Side-chain swaps in a minibinder against dephospho-CoA kinase

The target was dephospho-CoA kinase: MIVIGLTGGIGSGKTTVGAMLKELGAAFIDADKVGHRLLREDHDLKWAIVAAFGEGILDADDAIDRRKLARIVFCDTAALETLNAITHPAISQAVSEEVAEFRSQGYKVAVVEAALLIEAGWMRQTDVIWLTAAPPEVVLDRLVNKMGYTEAEARARIACQTSNEVRRRYASAVIDTDLPMADLRHRVEELWRALKS

The starting binder had 77 residues: SVSPEEKIKRFDELVEKYKKTKYKNVKEFLKLTSRPAAKYRKTGNEEHLKNFLIIFRVFQKYLEELRRSGKEEEAAQ

Every structure described here, and every gain, loss or tie, was computed rather than measured.

The first mutant combined N25E and Q60M. In the binder's second helix, N25 lay against target E151 and A152 and hydrogen-bonded to their backbone; Q60, in the third helix, had no lasting contact. The model found the mutant about as likely to bind as the start, which remained the working design. E25 kept the backbone bonds and rested on target T150 and E151, but binder E28 lost its hydrogen bond to T150, and binder Y62 came away from target R155. Glutamate apparently did asparagine's job with no net benefit.

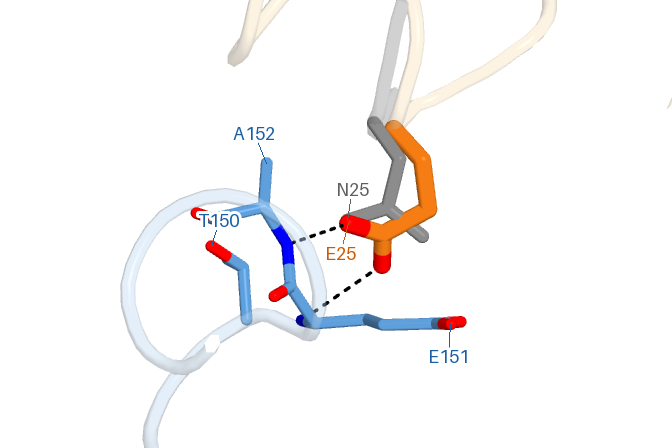
N25E, with the old side chain in gray, the new one in orange and target T150, E151 and A152 in blue. Only one of the repeated predictions is pictured each time, with dashes for its possible hydrogen bonds; the text counts only contacts that most of the models share.

Next came N25T with two third-helix swaps, I54L and E65A. N25 had bonded to the target backbone, I54 touched target A159 and C160, and E65 formed a salt bridge with target R155 while sitting near the like-charged E151. This mutant was less likely to bind, by the model. It could not be placed reliably on the target, so its contacts were unknown. Losing the salt bridge or the backbone bonds may have hurt, but no single swap could be blamed.

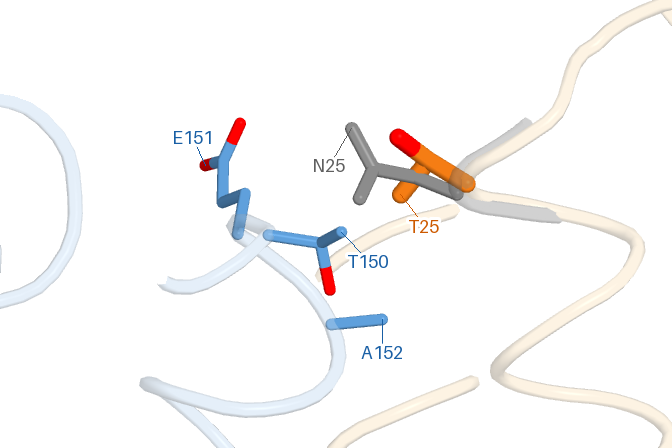
N25T overlaid on the working design's pose, beside target T150, E151 and A152.

N25E was then tried alone, again replacing the asparagine that met target E151 and A152. The predicted chance of binding was essentially unchanged, and the swap was not kept. The backbone bonds survived, and binder E28 again lost its bond to target T150, tying that loss to N25E.

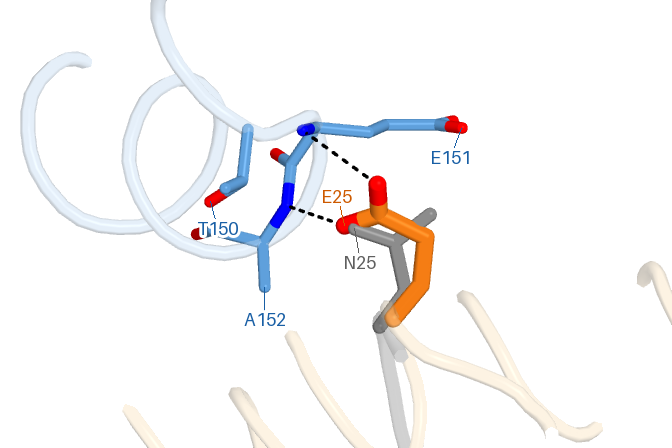
N25E beside target T150, E151 and A152.

I55F enlarged a third-helix residue that rested against target C75. The model judged binding less likely and gave no dependable arrangement of the complex. As the only swap, it was clearly responsible; a rigid aromatic ring was probably too bulky for the space isoleucine occupied.

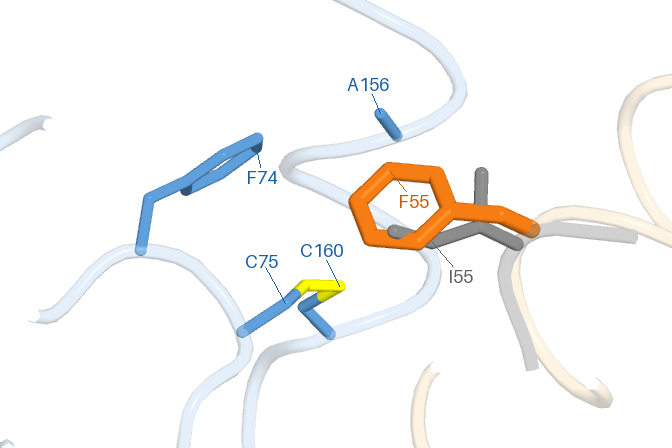
I55F with target F74, C75, A156 and C160.

Another mutant carried L32Y, V58W and E65W. In the second helix, L32 touched target F74 and A152; in the third, V58 lay against target R155 and E65 paired with its charge. Binding became less likely in the model, with no trustworthy pose to inspect. Three larger side chains may have crowded the interface, and tryptophan could not replace the salt bridge.

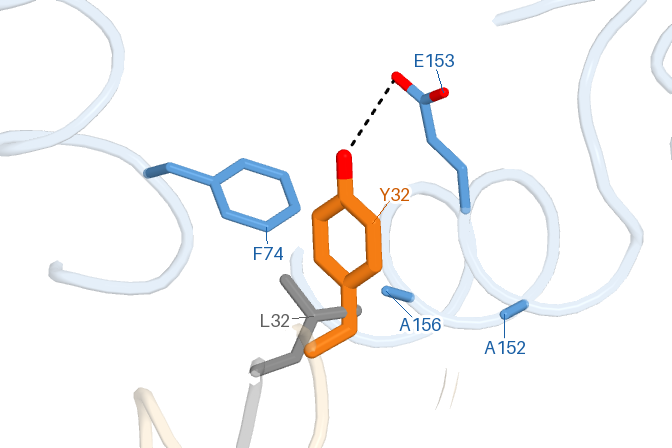
L32Y with target F74, A152, E153 and A156.

R35L and K39M removed two positive charges from the second helix. R35 had leaned on target R71, also positive, while K39 formed a salt bridge with target D76. The pair lowered the predicted likelihood of binding and left the binder's placement uncertain. Plausibly, losing the salt bridge outweighed any relief from repulsion between the arginines.

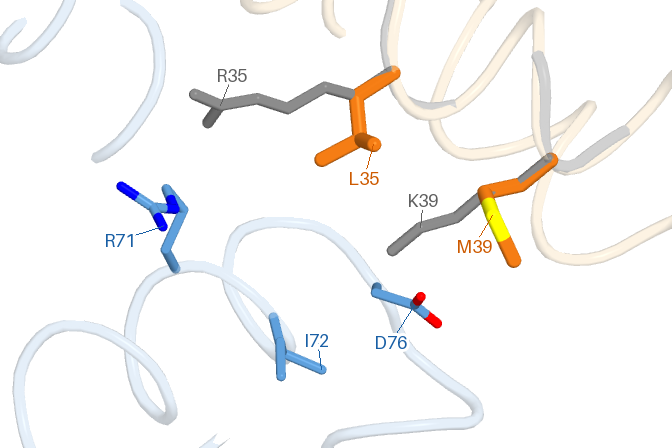
R35L and K39M overlaid on the working design's pose, with target R71, I72 and D76.

F29R and I55L changed two hydrophobic contacts: second-helix F29 against target A152 and R155, and I55 against target C75. By the model, this mutant was less likely to bind. Its contacts could not be established, but arginine would have brought a positive charge near R155, and leucine's different branching may have fitted poorly against C75.

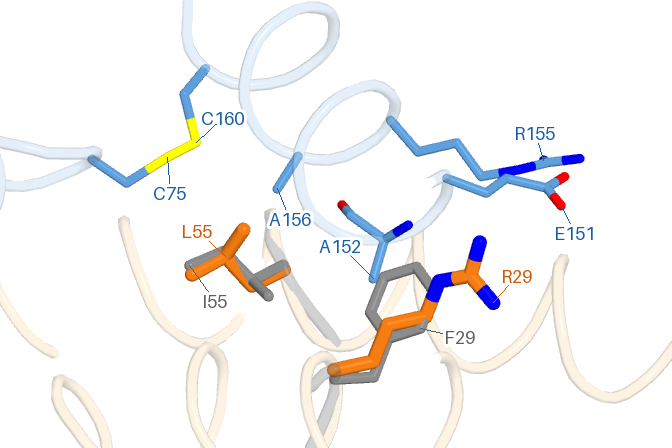
I55L and F29R overlaid on the working design's pose, with target residues including C75, A152, R155 and C160.

N25Y, F29W and V58Y put larger aromatic side chains where the binder met target E151, A152 and R155. The model rated the combination less likely to bind and settled on no reliable pose. The helices may have lain too close to the target to admit so much bulk. The starting sequence was still the working design.

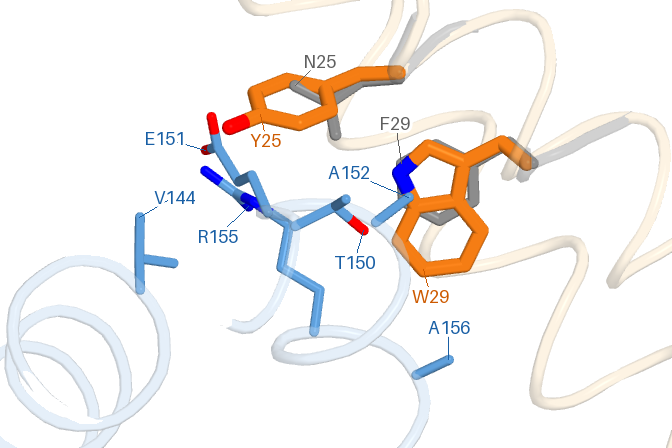
N25Y and F29W overlaid on the working design's pose, with target residues including T150, E151, A152 and R155.

Y23D replaced a tyrosine in the loop just before the second helix, where it had no persistent contact with the target. The mutant was far more likely to bind, by the model, and became the working design. D23 made no stable contact either, and the only addition was binder E28 settling against target A152, which hardly explained so large a gain. One possibility is that aspartate steadied the start of the helix, where a negative charge is often favorable, helping to position the residues that followed.

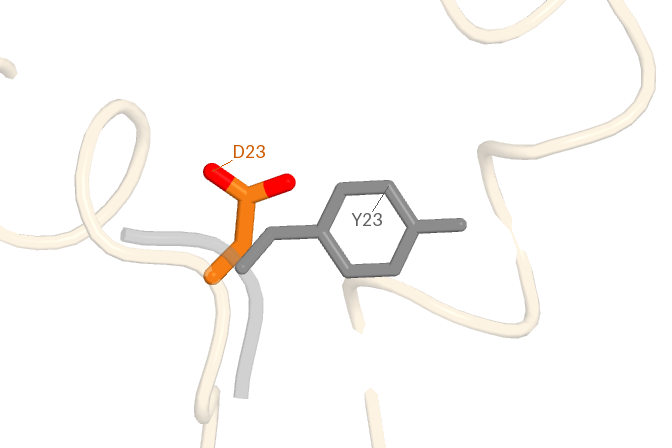
Y23D, with no target residue close enough to be drawn.

On that background, E46K, Q60M and K61E changed three third-helix residues, none in sustained contact with the target. The model considered binding more likely, and all three were carried forward. The new side chains also stayed off the target, and binder K24 lost its contact with target T150, so the interface offered no explanation. Redistributing charge along the helix may have helped, though the swaps' separate contributions were unknown.

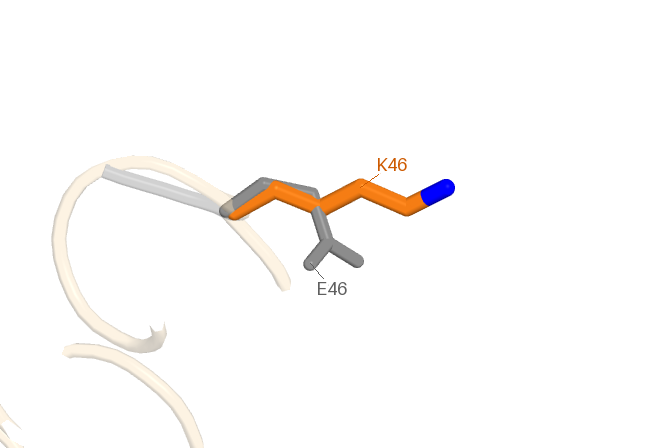
E46K, with no target residue near enough to show.

R57N shortened a third-helix side chain that only grazed target A159. Binding was predicted to be about as likely as before, so the working design kept its arginine. N57 had no regular target partner, suggesting that the glancing contact had mattered little.

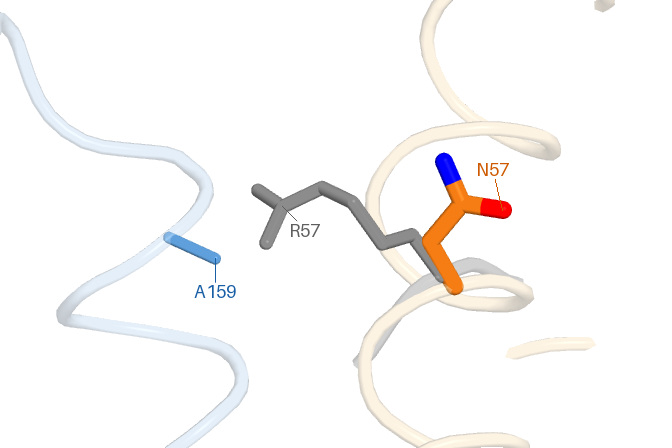
R57N beside target A159.

E28K was paired with H48F. Binder E28 hydrogen-bonded to target T150, touched A152 and lay near the negative E153; H48, in the third helix, just brushed target D76. The model made this mutant far less likely to bind and could not position it with confidence. Although lysine might have attracted E153, it cannot accept a hydrogen bond as glutamate can. Yet the N25E mutants had lost the T150 bond without evident cost, so the charge reversal, altered packing or H48F probably contributed.

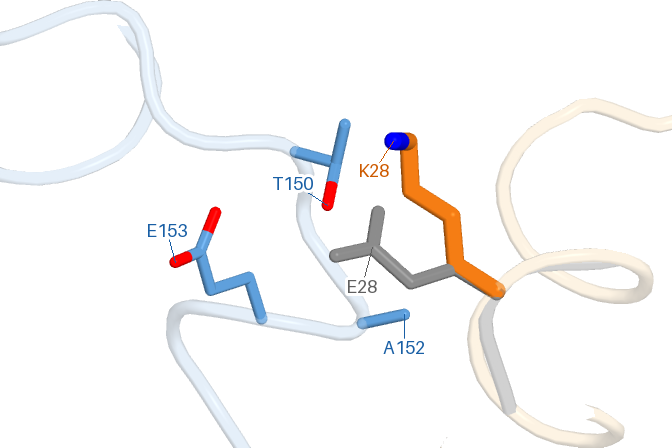
E28K overlaid on the working design's pose, with target T150, A152 and E153.

L32F and R35E followed. In the working design, L32 touched only target F74, and R35 scarcely reached target R71. Together the swaps raised the modelled likelihood of binding, and both were kept. F32 spanned target F74, A152 and E153, while E35 held no consistent contact. Binder K24 returned to target T150, and binder E28 left A152. The broad phenyl ring seemed to cover this patch more fully than leucine; removing a positive charge near R71 may also have helped.

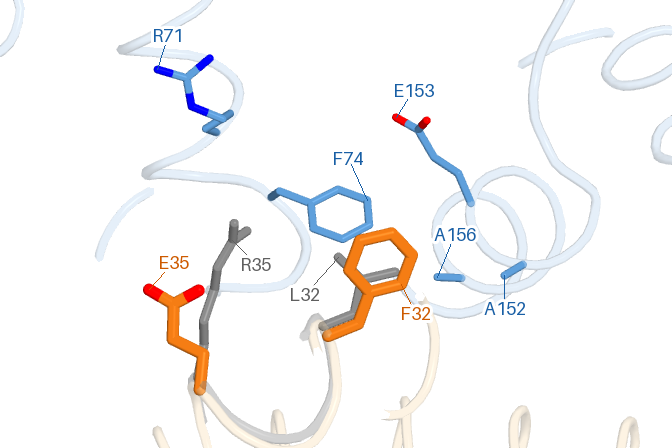
L32F and R35E with target R71, F74, A152, E153 and A156.

The next mutant combined K24R, F29Q and N51M. K24 rested on target T150, F29 on target A152 and R155, and third-helix N51 touched target C75 while hydrogen-bonding to D76. Binding was far less likely according to the model, and no credible pose emerged. Glutamine would have given up the aromatic surface at 29, and methionine the hydrogen bond at 51, but the three effects could not be separated.

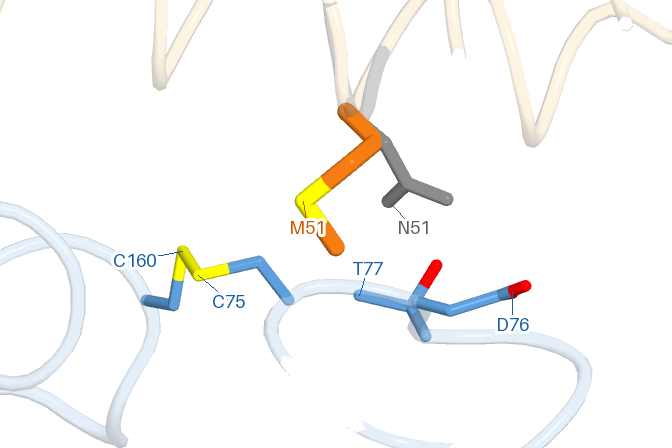
N51M overlaid on the working design's pose, with target C75, D76, T77 and C160.

F32L restored leucine in place of the ring that touched target F74, A152 and E153, leaving binder E35 in place. The model found this mutant less likely to bind, so phenylalanine stayed. L32 reached only F74, binder K24 lost target T150, and binder E28 regained target A152. This reversal isolated a benefit from F32 itself, probably through its wider contact.

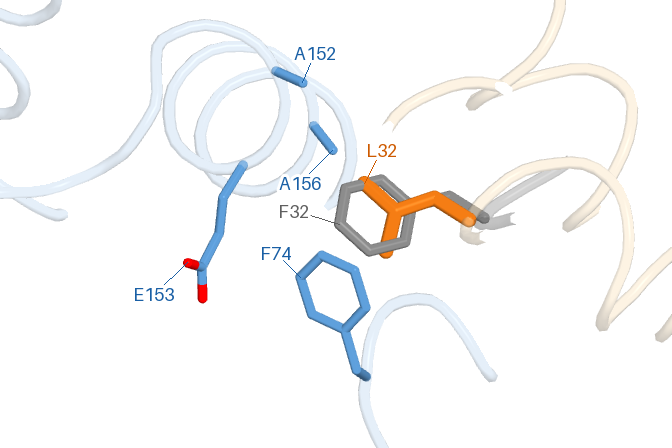
F32L with target F74, A152, E153 and A156.

The best design carried Y23D, L32F, R35E, E46K, Q60M and K61E. By the model, it was far more likely to bind than the start, and its interface was predicted with confidence.

Its sequence was: SVSPEEKIKRFDELVEKYKKTKDKNVKEFLKFTSEPAAKYRKTGNKEHLKNFLIIFRVFMEYLEELRRSGKEEEAAQ

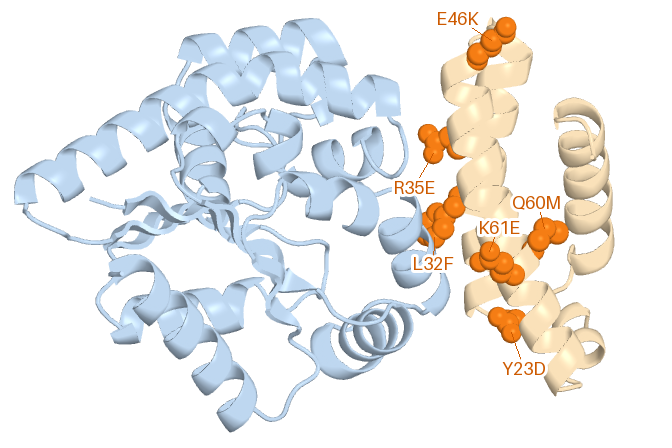
The final complex, with the target in pale blue, the binder in pale orange and side chains that differ from the start as orange spheres.

The predictions favored a closely fitted hydrophobic center on two binder helices. Phenylalanine at 32, against target F74, A152 and E153, and isoleucine at 55, against target C75 and C160, had the clearest support. Around them, binder F29, V58 and Y62 lay against target R155, and binder I54 against target A159 and C160. Polar partners lined the edges: asparagine or glutamate at 25 for the target's E151 and A152 backbone, binder E28 for target T150, binder K39 and N51 for target D76, and binder E65 for target R155. Most of these were changed only in combinations, and Y62 not at all, so their individual importance remained an inference.

The model disfavored phenylalanine at 55, several large aromatics added at once, and combinations that made position 29 polar, reversed the charge at 28 or removed a salt bridge. It also rewarded changes outside the contact surface, above all aspartate at 23, so the residues that may hold a binding helix in place deserved attention alongside those touching the target.